A tryptophan on a β-strand stands out in this site on a DDE-type integrase/transposase/recombinase from Paenibacillus, with aliphatic side chains nearby and charged residues around them. The binder is a nanobody, numbered sequentially along its chain. All structures here are models, so every effect on binding is a prediction, not a measurement.

Target: MDQKFKVNEPNKVWVADITYIRCTERRLYLASIMDLCTREIVGWRLGERMTTELVLGALDDAYAAKKPKRKVLHHSDRGSQYASDEYRKRLKTLR

Starting nanobody: QVQLQESGGGLVQAGGSLRLSCAASGNIFRNSIMGWYRQAPGKEREFVAAIDSRRNAKYADSVKGRFTISRDNAKNTVYLQMNSLKPEDTAVYYCASLTDNYWGQGTQVTVSS

The predicted pose of the binder on its target:
Amino acid sequence: MDQKFKVNEPNKVWVADITYIRCTERRLYLASIMDLCTREIVGWRLGERMTTELVLGALDDAYAAKKPKRKVLHHSDRGSQYASDEYRKRLKTLR
Amino acid sequence: QVQLQESGGGLVQAGGSLRLSCAASGNIFRNSIMGWYRQAPGKEREFVAAIDSRRNAKYADSVKGRFTISRDNAKNTVYLQMNSLKPEDTAVYYCASLTDNYWGQGTQVTVSS
């Protein structure tokens, strides 16, 4: 019944995340998209603020790099940036 | 456990070049985003460059066109080629794994006028 993913193929499930990089004196955030099969980071951006633009940049970079032919399942587990109308609209366009 | 060891620092005249190397020991994550940071005396540590496993790179504006980051995934080594060096590039340079938050001990680069 639970058919969340099949992770034995690349570009089937991508996981989005924002990581706070702790060992710098400035605040630095890494927005990243990871392929769950290969564990490759397929898109990423660095920024000093956790913005929707940061996460959109990472998403756009991932699609430019991989140009998947089939629909990609997207997962993220936190962040108002991923819940924004702009991010959700971009996902529908990139599908 | 991952350890990062920088090498290749030294004294160089302005306009010169140096290549820094960063060797990882132990278990390195081949899918890591690796980077270089620097800290001049009395200043905050600042971002220099980062590179992903597919060799896509990003640079600080202050070094674009002069510095090139590269990596050899088979050797678990990241490089920073520094050209057209300026006295303002004088700093301790640190290698880092940004995705895994590991840092090296640093290597000194001194650019004389």

That tryptophan is the target's Trp44, contacted by the binder's Ile33, Ala50, Asp52 and Lys58. Each variant is compared with the reference, the best design so far, initially the starting nanobody.

## Positions 51 and 52

What does Ile51Trp + Asp52Leu do in CDR2?

Result: Predicted binding is greatly reduced, and no reliable pose emerges. Leucine cannot make Asp52's hydrogen bond to the target's Trp44, and tryptophan adds bulk where Ile51 only grazed that residue. Either could be responsible.

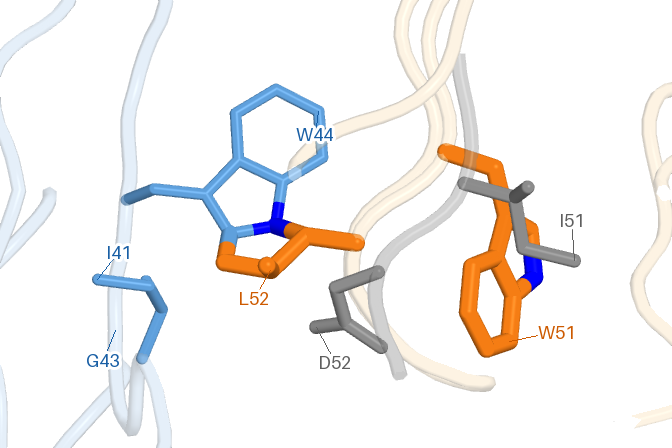
Asp52Leu and Ile51Trp near the target's Ile41, Gly43 and Trp44, with old side chains gray, new ones orange and target residues blue. The close-ups each come from a single predicted structure, whose polar contacts are dashed; the text counts only contacts that most of the models share.

## Position 31

What happens when Asn31Gly removes a CDR1 side chain?

Result: The substitution is predicted to be neutral. Packing against the target's Arg39 gives way to a backbone-to-backbone hydrogen bond with its Ile41, apparently an even trade.

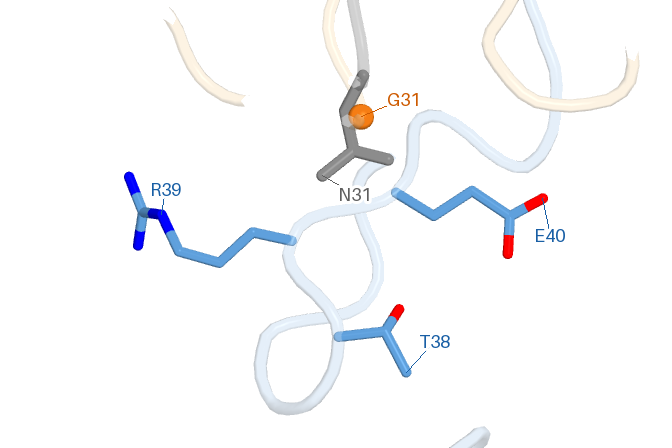
Asn31Gly beside the target's Thr38, Arg39 and Glu40.

## Positions 54 and 98

How does Arg54Trp + Leu98Ile fare?

Result: It underperforms in silico. In CDR2, Arg54 had a salt bridge to the target's Glu40 and a hydrogen bond to its Val42 backbone; tryptophan instead rests on its Lys66. In CDR3, isoleucine keeps the target's Ile21 but loses Leu46. The two costs cannot be separated.

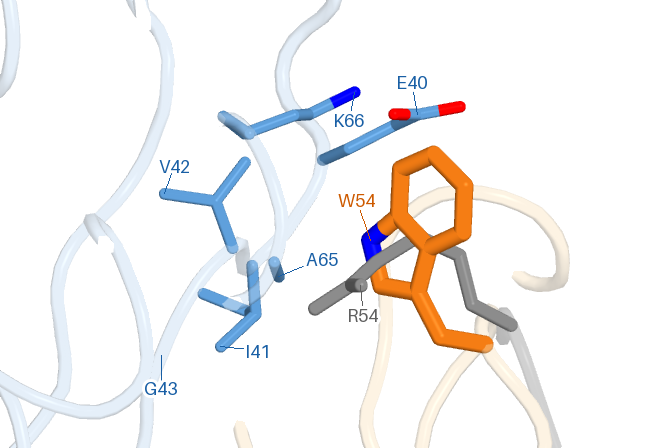
Arg54Trp with the target's Glu40, Val42 and Lys66.

## Positions 51 and 101

What follows from Ile51Val + Asn101Arg?

Result: Predicted binding is essentially unchanged. Valine skims the target's Trp44 as isoleucine did, and CDR3 residue 101 shifts its faint contact from the target's Arg22 to Thr19 and Tyr20. The binder's Arg54 loses its hydrogen bond to the target's Val42 at no evident cost.

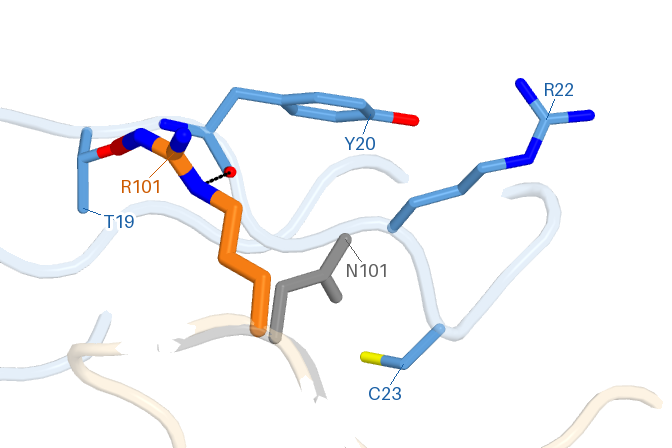
Asn101Arg near the target's Thr19, Tyr20 and Arg22.

## Positions 31, 51, 54 and 101

What about Asn31Tyr + Ile51Asn + Arg54Gly + Asn101Ser?

Result: The set is expected neither to help nor to hurt. Tyrosine still lies against the target's Arg39, and residues 51 and 101 remain peripheral. Glycine gives up all of Arg54's contacts, suggesting that the salt bridge is dispensable, at least in this combination.

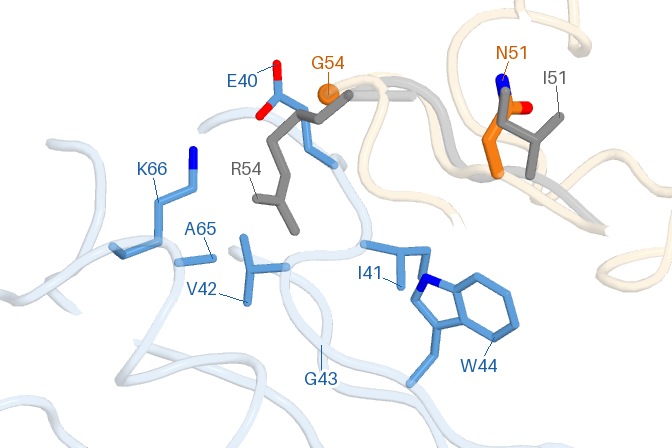
Arg54Gly and Ile51Asn with the target's Glu40, Val42 and Trp44.

## Positions 31, 33, 52 and 54

Where does Asn31Tyr + Ile33Val + Asp52Glu + Arg54Leu lead?

Result: It is predicted to diminish binding, and the model gives no dependable pose. Tyr31 and the loss of Arg54 were just tolerated, so suspicion falls on shortening Ile33, which packed against the target's Leu30, Ile41 and Trp44, or lengthening Asp52. Leu54 itself cannot be excluded.

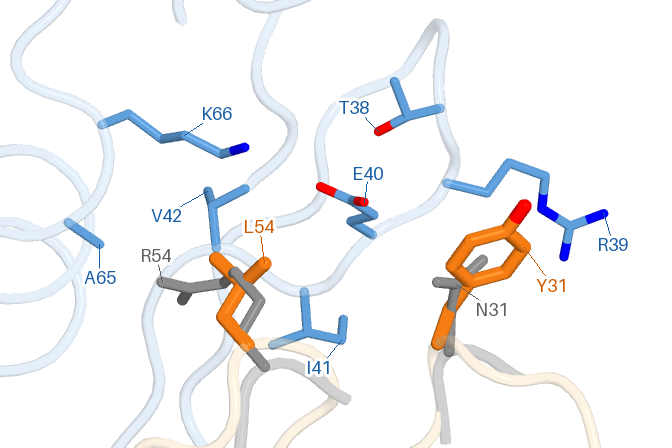
Arg54Leu and Asn31Tyr with the target's Arg39, Glu40 and Val42.

## Position 98

What does an aromatic ring, Leu98Tyr, do in CDR3?

Result: Predicted binding is improved, and this variant becomes the reference. Tyrosine keeps the target's Ile21 and exchanges Leu46 for Cys23. The binder's framework Arg45 gains hydrogen bonds to the backbone of the target's Cys23 and Glu25, although framework Tyr37 leaves the target's Leu28. The ring may help seat the nanobody against this loop.

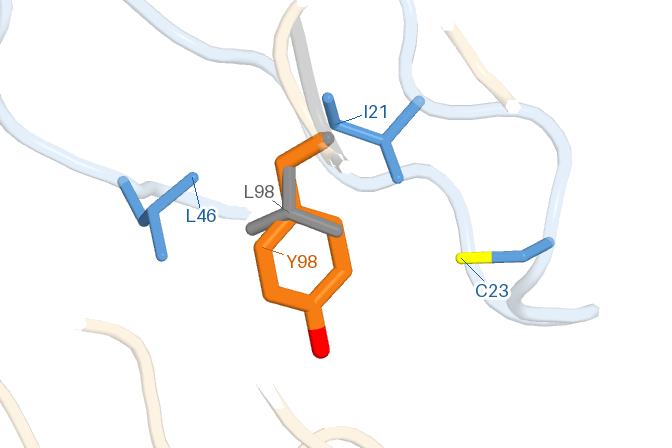
Leu98Tyr with the target's Ile21, Cys23 and Leu46.

## Positions 54, 98, 99 and 101

How does Arg54Lys + Tyr98Trp + Thr99Ile + Asn101Thr compare?

Result: The combination is predicted to be strongly deleterious, with no trustworthy pose. In the reference, Asn101 hydrogen-bonds to the backbone of the target's Tyr20 and Arg22, and Tyr98 covers its Ile21 and Cys23. Disturbing both may unseat CDR3, but no substitution is isolated.

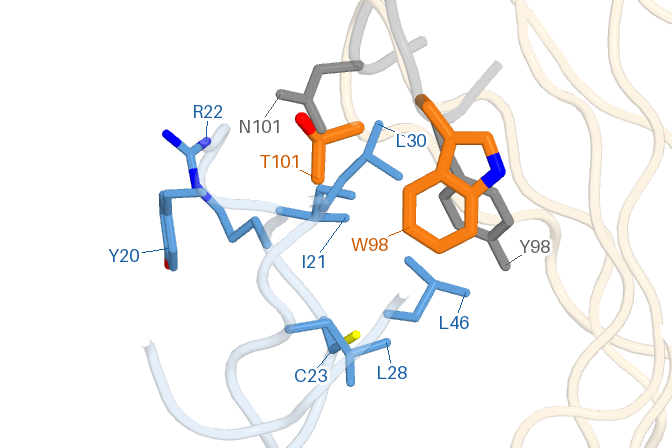
Tyr98Trp and Asn101Thr with the target's Tyr20, Ile21, Arg22 and Cys23.

## Position 52

What is the effect of Asp52Ser?

Result: Predicted binding stays about level. Serine still packs against the target's Trp44, while the binder's Asn56 takes over the hydrogen bond. The tryptophan can apparently take its polar partner from either position.

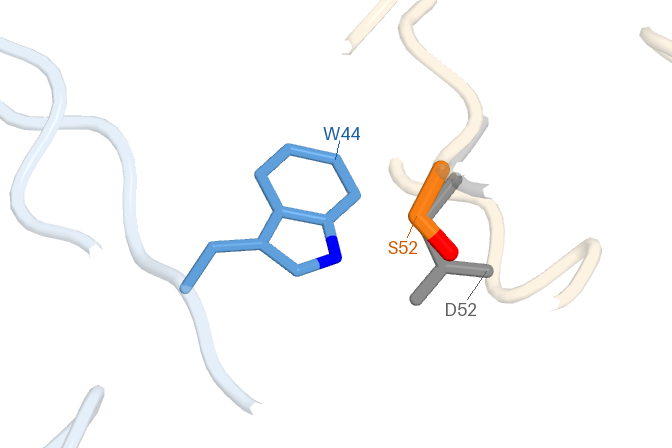
Asp52Ser beside the target's Trp44.

## Position 53

What does Ser53Ile change in CDR2?

Result: It performs much like the reference in silico. Isoleucine packs against the target's Glu40, which serine only brushed, but a nonpolar group probably gains little beside a charged residue.

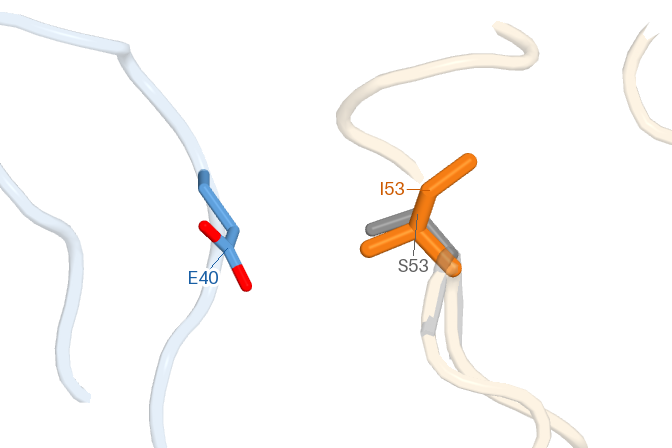
Ser53Ile beside the target's Glu40.

## Position 32

And Ser32Tyr in CDR1?

Result: This substitution is expected to hurt. Neither side chain makes a lasting contact with the target, so the contacts leave the loss unexplained.

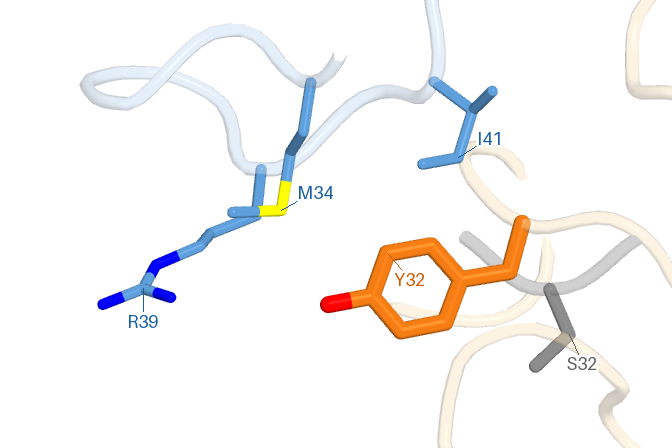
Ser32Tyr near the target's Met34, Arg39 and Ile41.

## Positions 31, 52, 55 and 98

What comes of Asn31Phe + Asp52Asn + Arg55Gln + Tyr98Leu?

Result: Predicted binding is reduced. Phe31 keeps the target's Arg39, Asn56 again supplies the hydrogen bond to the target's Trp44, and residue 55 stays out of contact. Leucine, however, loses the target's Cys23, and the binder's Arg45 loses hydrogen bonds to the target's Glu25. Undoing the earlier gain at 98 is the likeliest cause.

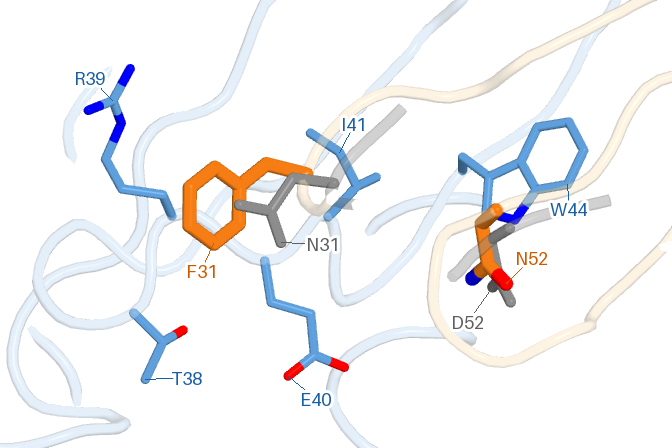
Asn31Phe and Asp52Asn with the target's Arg39 and Trp44.

## Positions 31, 32, 52 and 56

What does Asn31Gly + Ser32Tyr + Asp52Ser + Asn56Asp produce?

Result: It outperforms the reference in silico and replaces it, carrying all four substitutions forward. Gly31 hydrogen-bonds to the target's Ile41 backbone, and Tyr32 lightly touches its Arg39 and Ile41. Ser52 packs on the target's Trp44 while Asp56 hydrogen-bonds to it, despite the target's nearby Asp61. The binder's Ser53 gains a hydrogen bond to the target's Glu40 as Arg54's salt bridge goes.

Singly, Gly31 and Ser52 were predicted neutral and Tyr32 deleterious, so the gain may come from Asp56 or from the combination.

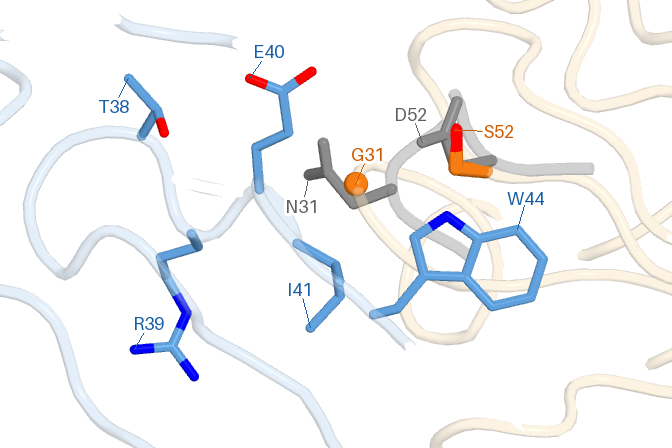
Asn31Gly and Asp52Ser with the target's Arg39, Ile41 and Trp44.

## Position 99

How does Thr99Asn play out in CDR3?

Result: The change is predicted to be deleterious. Threonine lightly touched the target's Thr19, Leu30 and Ile41, whereas asparagine holds no steady contact. Its amide may lack a partner in this setting.

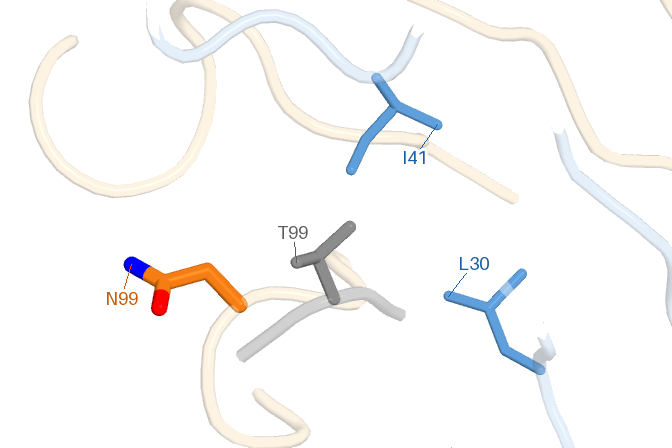
Thr99Asn near the target's Leu30 and Ile41.

## Positions 54, 98, 99 and 101 again

What happens with Arg54Tyr + Tyr98Trp + Thr99Tyr + Asn101His?

Result: The variant underperforms in silico. Tyr54 reaches the target's Val42 and Ala65, and Trp98 spreads over its Ile21, Leu30, Trp44 and Leu46. But Trp98 leaves Cys23, Tyr99 finds no partner, and both residue 101 and the binder's Arg45 lose hydrogen bonds to the target's backbone. Extra nonpolar contact seems not to repay those losses.

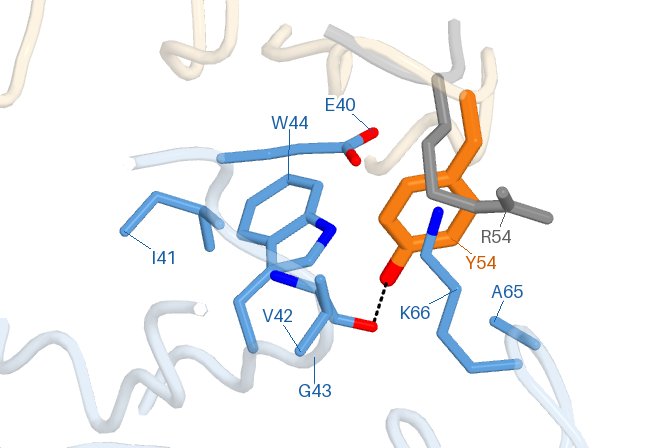
Arg54Tyr with the target's Glu40, Val42 and Ala65.

## Position 33

What does Ile33Asp do in CDR1?

Result: It is predicted to diminish binding sharply, leaving no credible pose. Isoleucine nestled among the target's Leu30, Ile41 and Trp44. Aspartate would remove that packing and bury a charge, a likely double penalty.

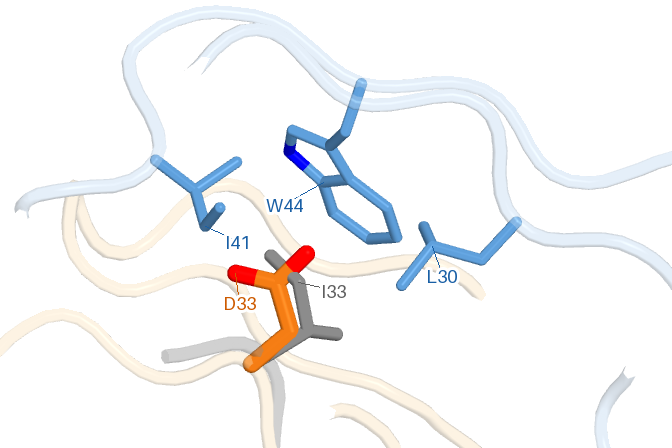
Ile33Asp laid onto the reference's pose, with the target's Leu30, Ile41 and Trp44.

## Positions 99 and 100

What follows from Thr99Asn + Asp100Arg?

Result: The pair is predicted to boost binding greatly and becomes the reference. Asn99 exchanges threonine's faint contacts for a hydrogen bond to the target's Ser32, and the binder's Tyr32 now packs on the target's Met34. Asn99 alone was expected to hurt, so Arg100 makes the difference here, although neither it nor Asp100 steadily contacts the target. It may act through loop shape or charge.

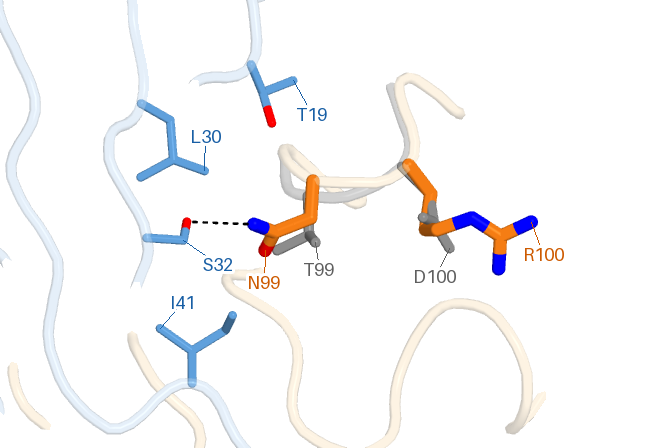
Thr99Asn and Asp100Arg with the target's Thr19, Leu30, Ser32 and Ile41.

## What the target wants

This last variant is the best overall, with a confidently modelled interface and predicted binding far above the start. It carries Asn31Gly + Ser32Tyr + Asp52Ser + Asn56Asp + Leu98Tyr + Thr99Asn + Asp100Arg.

Final nanobody: QVQLQESGGGLVQAGGSLRLSCAASGNIFRGYIMGWYRQAPGKEREFVAAISSRRDAKYADSVKGRFTISRDNAKNTVYLQMNSLKPEDTAVYYCASYNRNYWGQGTQVTVSS

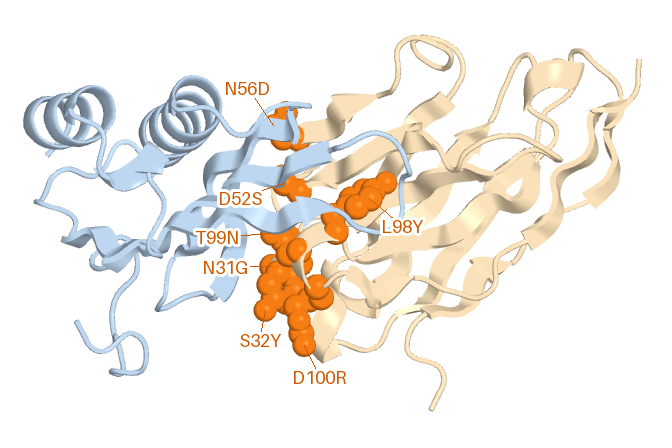
The final complex, target pale blue and binder pale orange, with side chains that differ from the start as orange spheres.

The predictions favor a hydrophobic isoleucine at binder position 33, against the target's Leu30, Ile41 and Trp44, and a hydrogen-bond partner for Trp44, best supplied here by Asp56 beside a small Ser52. They favor tyrosine at 98 over the target's Ile21 and Cys23, with the binder's Arg45 and Asn101 bonding to the neighboring target backbone. Gly31 and Tyr32 suit the final combination, and Asn99 is favored only alongside Arg100. Binder positions 51, 53 and 54 appear more forgiving.

They argue against a charge at 33, against Tyr32 or Asn99 introduced alone, and against combinations that put tryptophan at 98 or sacrifice hydrogen bonds to the target's Tyr20–Glu25 backbone for extra bulk.